The target is Regulator of G-protein signaling 3.

Target sequence: MEMFSRQQKQLLLLSFANVPSFLHRPTPEEALKWGDSLEKLLLHKYGLAAFRAFLRTEFSEENLEFWLACEEFKKIKSQSKMVSKAKKIFAEYIAIQSCKEVNLDSYTREHTKENLQNITRSCFDLAQKRIYGLMEKDSYPRFLRSDLYLDIINQKKGSSPL

Starting antibody Fv, with the heavy chain (HC) and light chain (LC) each numbered sequentially: VH: QVQLVQSGAEVKKPGASVKVSCKASGYTSDKLGISWVRQAPGQGIEWMGWIRPYDGKTNYAQKVQGRVTMTTDRSTSTAYMDLRSLRSDDTAVYYCARKYYEESSDGDYYKDKDVWGQGTTVTVSS VL: DVVMTQSPLSLPVTLGQPASISCRSSQSLLYDGLITFLNWFQQRPGQSPRRLIYKASNRDSGVPDRFSGSGSGTDFTLKISRVEAEDVGFYYCMQSLERPLTFGGGTKVEIK

Here is the predicted structure of the unmutated complex.
Amino acid sequence: MEMFSRQQKQLLLLSFANVPSFLHRPTPEEALKWGDSLEKLLLHKYGLAAFRAFLRTEFSEENLEFWLACEEFKKIKSQSKMVSKAKKIFAEYIAIQSCKEVNLDSYTREHTKENLQNITRSCFDLAQKRIYGLMEKDSYPRFLRSDLYLDIINQKKGSSPL
Amino acid sequence: QVQLVQSGAEVKKPGASVKVSCKASGYTSDKLGISWVRQAPGQGIEWMGWIRPYDGKTNYAQKVQGRVTMTTDRSTSTAYMDLRSLRSDDTAVYYCARKYYEESSDGDYYKDKDVWGQGTTVTVSS
Amino acid sequence: DVVMTQSPLSLPVTLGQPASISCRSSQSLLYDGLITFLNWFQQRPGQSPRRLIYKASNRDSGVPDRFSGSGSGTDFTLKISRVEAEDVGFYYCMQSLERPLTFGGGTKVEIK
């Protein structure tokens, strides 16, 4: 391997430094807006990634994964692929004792199960709304008080002295 | 302050079951999970699984899947780990552990902390 | 399962001198470019484990400044800048990125 020139080494360092979070760091002003609503948090790519990472620390990422799976489900154009995906989502997140079971009341679970008899784009809407509500009332307020979020809006790095 | 107090030592024969309790005192959230780990004599630490009191959701390490049941009683703030079909290699100290959030004095910030029970020695011998 | 490998297994140190413990994971512990799910625990003789470091470099409250964590990706280090008598015991790294949660084999720190 030939030695790299000074320019090539600098380009490699810049390239490596930019290899992928895929995510541009938000300004503190952008991140403050995530405090306005869970919707604003989830619509921001960096905000979504931060919230997902927070949920992993609480072992509750299944709620967000389910919500996101429902969003992607609604984008499917092919009916046969929609049917296949709906059955996978149900088996993974909704069926009793599934590996990523989300916490739904019995009415919502049965309503969703009945929707599998004639799968439409809306078959998970009630379940998705319930899980969104759980996150909005529980995990989201804790995220807004977490060191993860506060470091982003204050631009702190780790153990900043007082 | 949060404390976790575990049940006392147990001696069991192979094939029996053991149920270890872990009672929380102080403020805790039923939305945060409780982990169980074990440490065999002279060995490292092995994670066994996790339970969330709020909804009873569990996650078990594959190595103990099928032999372990984790439950909670939210009214007494107590978690339980039931290990069945005991073998001599289940001899270990069993710990419960829990993450909790401690508020800063002005309420603007959470400190991420953990707390561990004192351990429960389970000895499996014939 | 994510394999965590610690070295050394035994670390005799002189009081007041630095100590360094290495931990390597079988896969990157960096999640979404944001958080490194690597923790360090101390277990003093006869006691329960206690977390010292989370997110690779964040000290828990109440943990002395002489403890520091560093590293990224798959290679991590716990350093004690000046070993004190109370630092005797076992030290474990632990990854919390993937289930099952897995610990390193441990490093016994003892005063020579």

All structures and effects on binding are computed predictions, not measurements.

## Round 1

Our model estimates that glycine in place of HC Lys31, histidine in place of HC Tyr101, threonine in place of LC Leu34 and serine in place of LC Arg99 together greatly diminish binding. Originally, Tyr101 hydrogen-bonds to target Glu58 and packs against Arg142, while HC Lys31 meets target Asp138, LC Leu34 meets Tyr46 and Ala49, and LC Arg99 meets Phe59. Every replacement is smaller, but the variant has no reliable pose to show which loss matters. The starting design remains the running best.

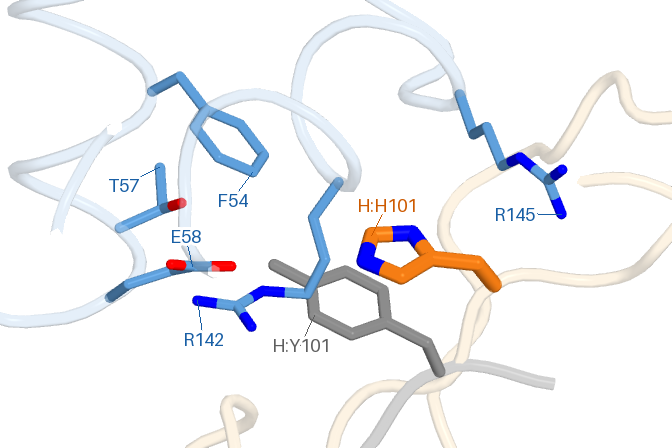
Histidine in place of HC Tyr101 near target Glu58 and Arg142, with the old side chain gray, the new one orange and target residues blue. The close-ups each come from a single predicted structure, whose polar contacts are dashed; the description keeps to bonds found in a majority of the models.

## Round 2

Modeling suggests that, with histidine in place of HC Tyr109 and leucine in place of HC Tyr110, the binder gains affinity. In CDR-H3, His109 keeps the contact with target Leu150 and adds a hydrogen bond to Asp147, a natural partner for an imidazole donor. Leu110 loses tyrosine's side-chain hydrogen bond to target Arg145 but preserves the backbone bond and the packing on Arg142 and Arg145, whose aliphatic stems can accommodate leucine. Elsewhere, LC Glu98 gains a salt bridge to target Arg56. Both substitutions are carried forward.

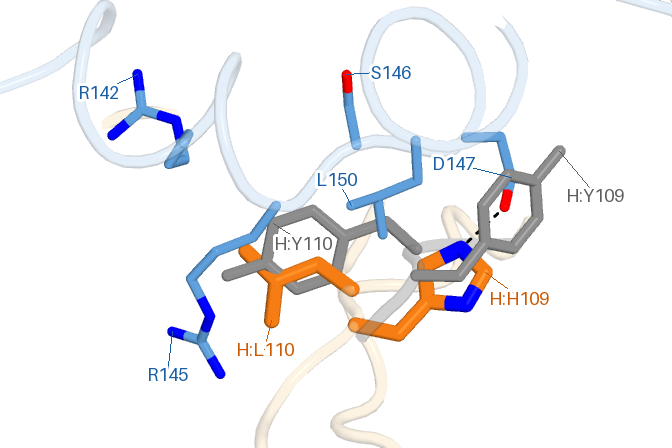
Histidine in place of HC Tyr109 and leucine in place of HC Tyr110, beside target Arg142, Arg145, Asp147 and Leu150.

## Round 3

For valine in place of both LC Ile35 and LC Phe37, predicted binding deteriorates relative to the running best. Val35 still touches target Ala53 but no longer Leu148, and Val37 loses phenylalanine's packing on target Arg56 and Thr57. The LC Glu98 salt bridge also disappears. These shorter CDR-L1 side chains probably leave the helical surface less well covered, and neither is kept.

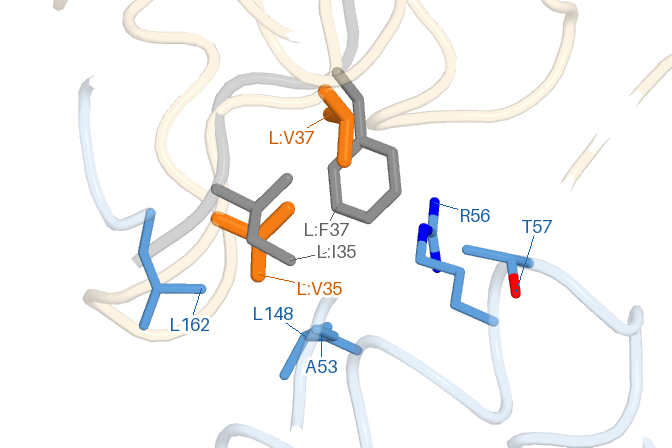
Valine in place of LC Ile35 and LC Phe37, facing target Ala53, Arg56, Thr57 and Leu148.

## Round 4

When leucine is put in place of HC Tyr101 and isoleucine in place of LC Glu98, predicted affinity falls sharply. Leu101 cannot hydrogen-bond to target Glu58 and only grazes Arg142, while Ile98 has no charge to pair with target Arg56. Removing polar partners from charged target residues plausibly explains the drop, and the pair is discarded.

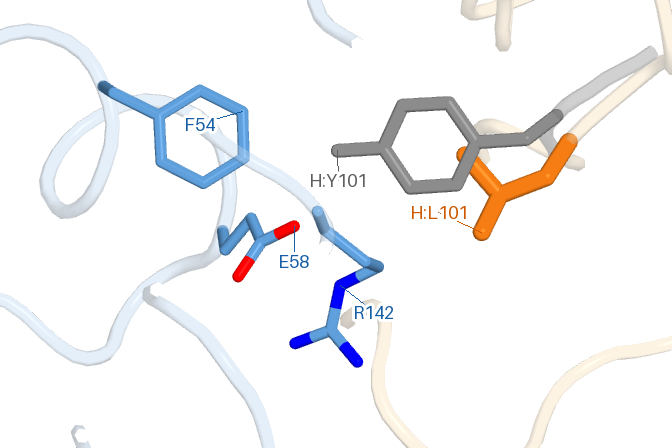
Leucine in place of HC Tyr101, near target Phe54, Glu58 and Arg142.

## Round 5

Our model estimates that leucine in place of HC Gly107, with serine in place of HC Asp112, strongly diminishes binding. The backbone hydrogen bond from Gly107 to target Arg145 is lost, although HC Asp108 picks one up, and LC Leu97 and Glu98 lose side-chain contacts with target Arg56. Position 112 has no persistent contact before or after. Either substitution could disturb the shape of CDR-H3, and the running best stands.

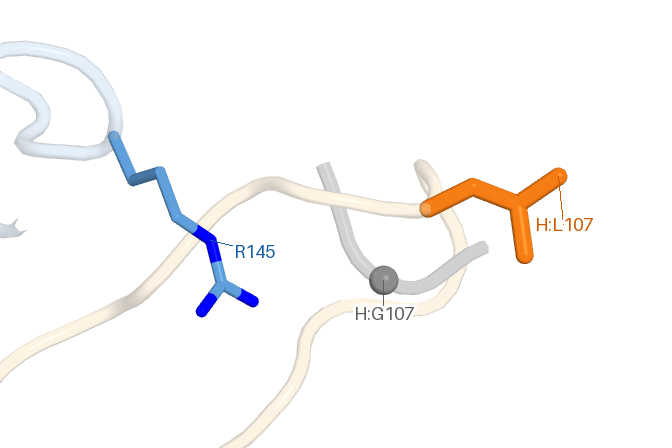
Leucine in place of HC Gly107, near target Arg145.

## Round 6

Modeling suggests that, with glycine in place of HC Leu110 and alanine in place of LC Leu34, the binder loses much of its affinity. In the running best, the HC leucine lies against target Arg142 and Arg145, and the LC leucine against Tyr46, Ala49 and Ala50. The variant cannot be docked with confidence, perhaps because it sheds nonpolar bulk at both sites, and is set aside.

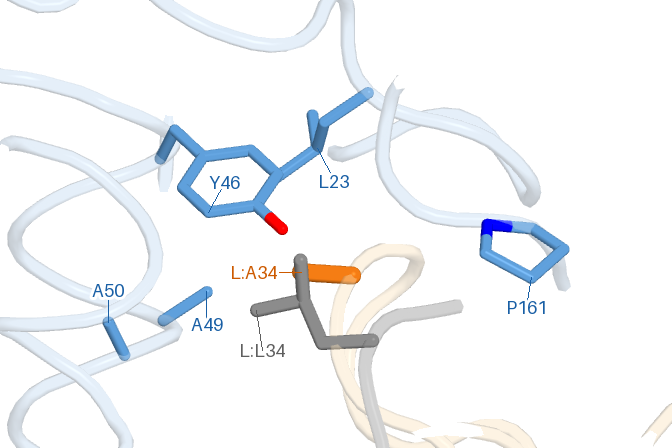
Alanine in place of LC Leu34, near target Tyr46, Ala49 and Ala50.

## Round 7

For glutamine in place of HC Leu110 and asparagine in place of LC Leu97, modeled binding deteriorates. Both keep their backbone hydrogen bonds, but Gln110 stops packing on target Arg142 and Asn97 on target Arg56, suggesting that amides cover arginine stems less well here. HC Lys111 gains a salt bridge to target Asp147, while the HC His109 bond to it and the LC Glu98 salt bridge are lost. Both leucines stay.

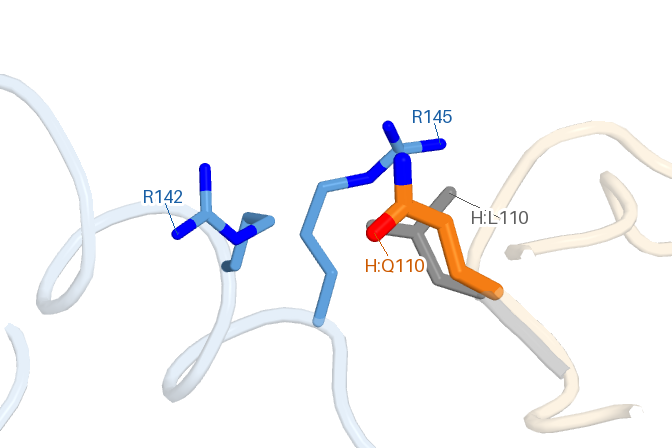
Glutamine in place of HC Leu110, beside target Arg142 and Arg145.

## Round 8

When asparagine is put in place of HC Asp108 and glycine in place of LC Ala56, predicted affinity rises. Position 108 only brushes target Arg145 and Leu150 either way, and LC position 56, in CDR-L2, has no lasting contact, so direct contacts do not explain the gain. Elsewhere, HC Lys31 forms a salt bridge to target Asp138 and LC Leu34 reaches target Ala53. This variant becomes the running best.

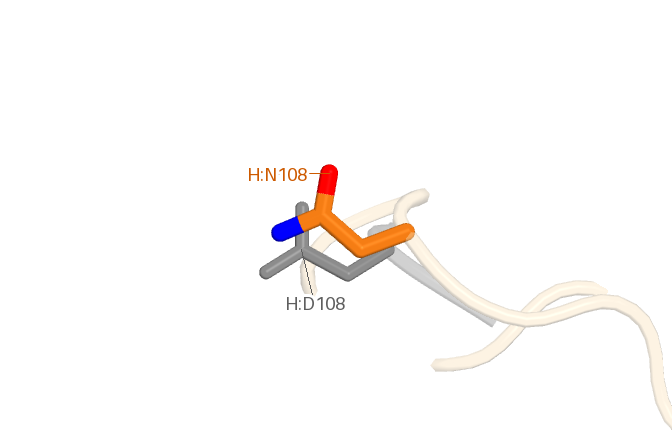
Asparagine in place of HC Asp108, with no target residue close enough to draw.

## Round 9

Our model estimates that alanine in place of LC Leu30, phenylalanine in place of LC Tyr31, proline in place of LC Ser57 and tyrosine in place of LC Ser96 together diminish binding. Tyr31 hydrogen-bonds to target Arg52 and packs on Arg52, Ala53 and Arg56; in a shifted pose, the hydroxyl-free Phe31 lies against Val19 and Ala49 instead. LC Tyr96 gains packing on target Thr57, but LC Leu34 leaves Ala49 and Ala50. Positions 30 and 57 make no stable contact. The rearrangement cannot be assigned to one substitution, and none is retained.

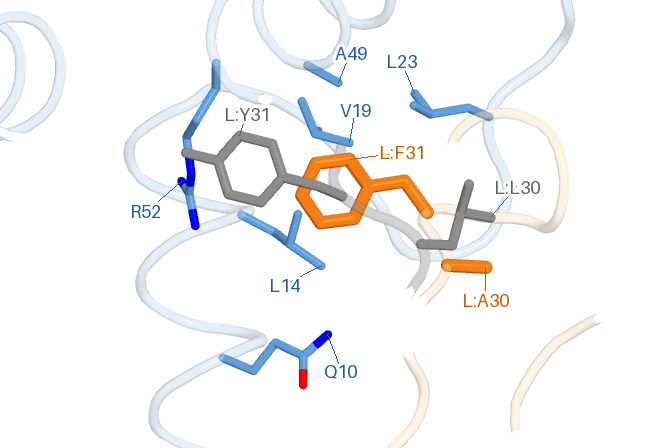
Phenylalanine in place of LC Tyr31 and alanine in place of LC Leu30, near target Val19, Ala49 and Arg52, with the old binder overlaid on the new pose.

## Round 10

Modeling suggests that, with isoleucine in place of LC Leu34 and aspartate in place of LC Leu97, the binder loses affinity. Ile34 gains a backbone hydrogen bond to target Leu162 but misses Ala53. Asp97 trades packing on target Arg56 for a salt bridge, while neighboring LC Glu98 loses its own, so the added acid may merely displace an existing partner. The running best is unchanged.

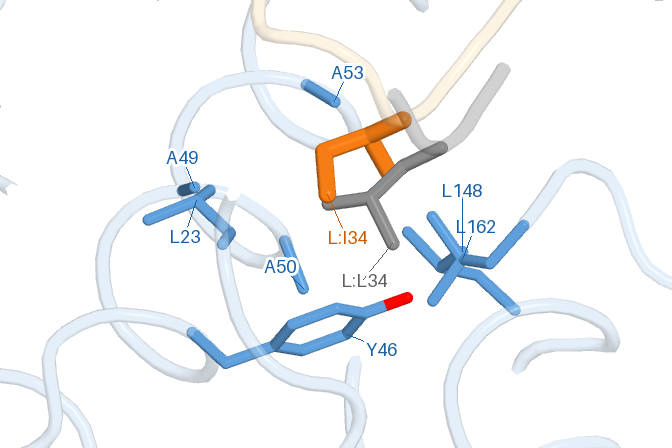
Isoleucine in place of LC Leu34, among target Tyr46, Ala49, Ala50, Ala53 and Leu162.

## Round 11

For arginine in place of both HC Lys31 and HC Tyr101, valine in place of LC Ile35 and tryptophan in place of LC Leu97, predicted binding deteriorates markedly. No credible pose emerges. Arginine at 101 would bring positive charge close to target Arg142, and tryptophan might crowd target Arg56, but neither explanation is tested alone. All four are dropped.

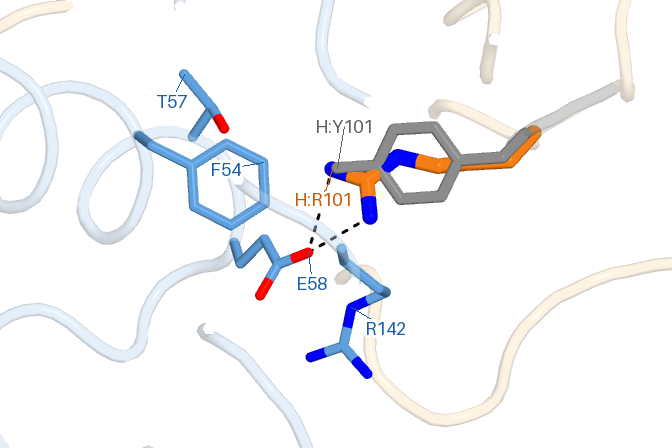
Arginine in place of HC Tyr101, near target Glu58 and Arg142.

## Round 12

When proline is put in place of HC Leu110, leucine in place of LC Gly33, serine in place of LC Asn58 and lysine in place of LC Glu98, predicted affinity falls steeply. Pro110, which lacks an amide hydrogen, loses the backbone bond to target Arg145 as well as the packing on Arg142. Lys98 replaces the salt bridge to target Arg56 with a like charge. LC positions 33 and 58 have little or no contact. The pose shifts, HC Gly107 and His109 lose their original hydrogen bonds, and the variant is discarded.

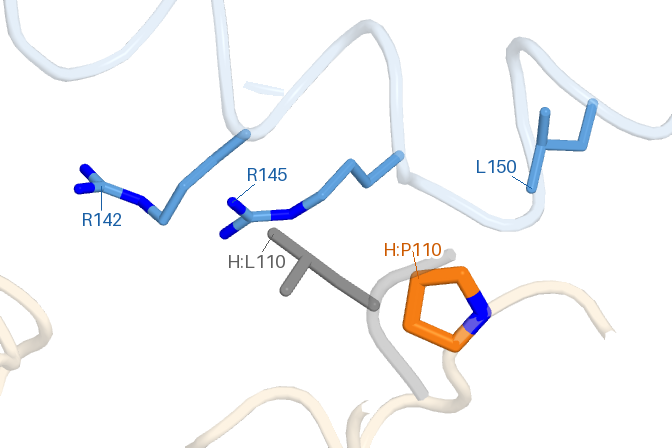
Proline in place of HC Leu110, near target Arg142, Arg145 and Leu150.

## Round 13

Our model estimates that valine in place of HC Lys31, isoleucine in place of HC Leu32, arginine in place of HC Lys99 and leucine in place of LC Asp32 together boost binding. LC Leu32 exchanges a salt bridge to target Arg52 for packing on it, keeping the Ala49 contact, and adjacent LC Tyr31 gains hydrogen bonds to target Arg56 and Glu61. In the HC, Ile32 still packs on target Glu58, Arg99 keeps only the bond to the Thr57 backbone, and Val31 gives up Asp138. A closer CDR-L1 fit may outweigh the lost salt bridges, though no substitution is isolated. All four are carried forward.

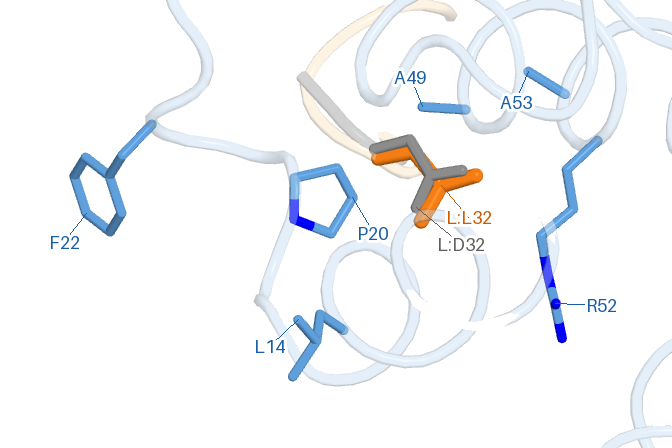
Leucine in place of LC Asp32, near target Pro20, Phe22, Ala49 and Arg52.

## Round 14

Modeling suggests that, with histidine in place of HC Arg52 and aspartate in place of HC Tyr54, the binder roughly retains its affinity. In CDR-H2, His52 preserves the hydrogen bond to the target Phe59 backbone but not the salt bridge to Glu62, and Asp54 loses a marginal contact with target Asn103. The lost contacts appear to add little. The running best stays.

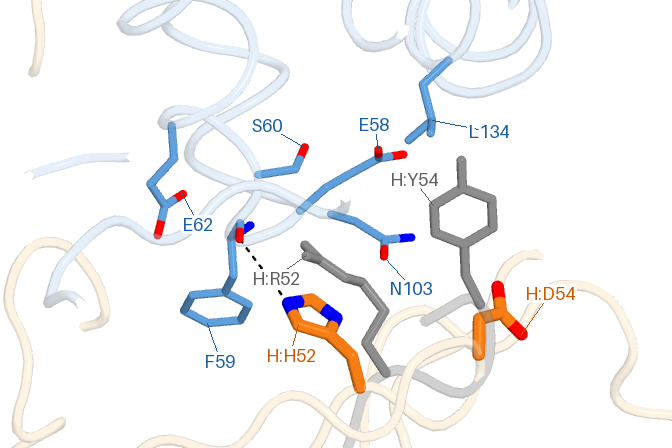
Histidine in place of HC Arg52 and aspartate in place of HC Tyr54, near target Phe59, Glu62 and Asn103.

## Final design and target preferences

The best design combines the substitutions of rounds 2, 8 and 13 and is predicted to bind far better than the start, with a confidently modeled interface.

Final sequence: VH: QVQLVQSGAEVKKPGASVKVSCKASGYTSDVIGISWVRQAPGQGIEWMGWIRPYDGKTNYAQKVQGRVTMTTDRSTSTAYMDLRSLRSDDTAVYYCARRYYEESSDGNHLKDKDVWGQGTTVTVSS VL: DVVMTQSPLSLPVTLGQPASISCRSSQSLLYLGLITFLNWFQQRPGQSPRRLIYKGSNRDSGVPDRFSGSGSGTDFTLKISRVEAEDVGFYYCMQSLERPLTFGGGTKVEIK

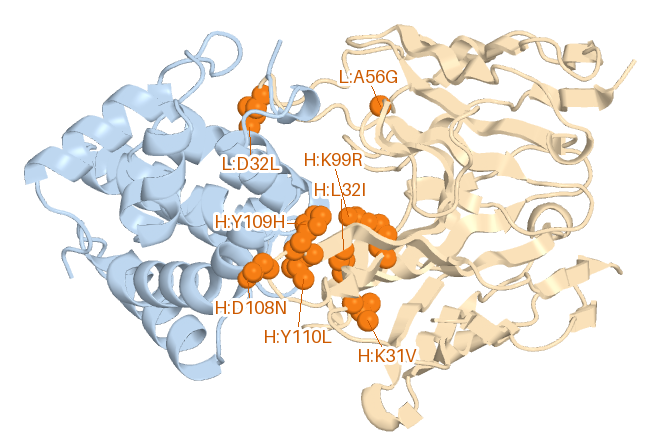
The final complex, with the target pale blue, the binder pale orange and side chains that differ from the start as orange spheres.

The predictions favor a binder that holds two regions, although every substitution was tested alongside others. Along the target helix from Tyr46 to Glu58, they favor substantial nonpolar side chains: leucine at LC 32, 34 and 97, isoleucine at LC 35 and phenylalanine at LC 37. Polar partners complete this surface, with LC Tyr31 bonding to target Arg52, Arg56 and Glu61, LC Glu98 pairing with Arg56, and HC Tyr101 bonding to Glu58. Around target Arg142 to Leu150, they favor glycine at HC 107, histidine at HC 109 facing Asp147, and leucine at HC 110, packing on both arginines while its backbone bonds to Arg145.

The predictions disfavor variants that shrink the nonpolar contacts, replace HC Tyr101 or LC Glu98, or break the CDR-H3 backbone bonds. Salt bridges are not equally valuable: those made by HC Lys31, HC Arg52 and LC Asp32 appear dispensable, whereas every variant that loses the one from LC Glu98 to target Arg56 is predicted to bind worse.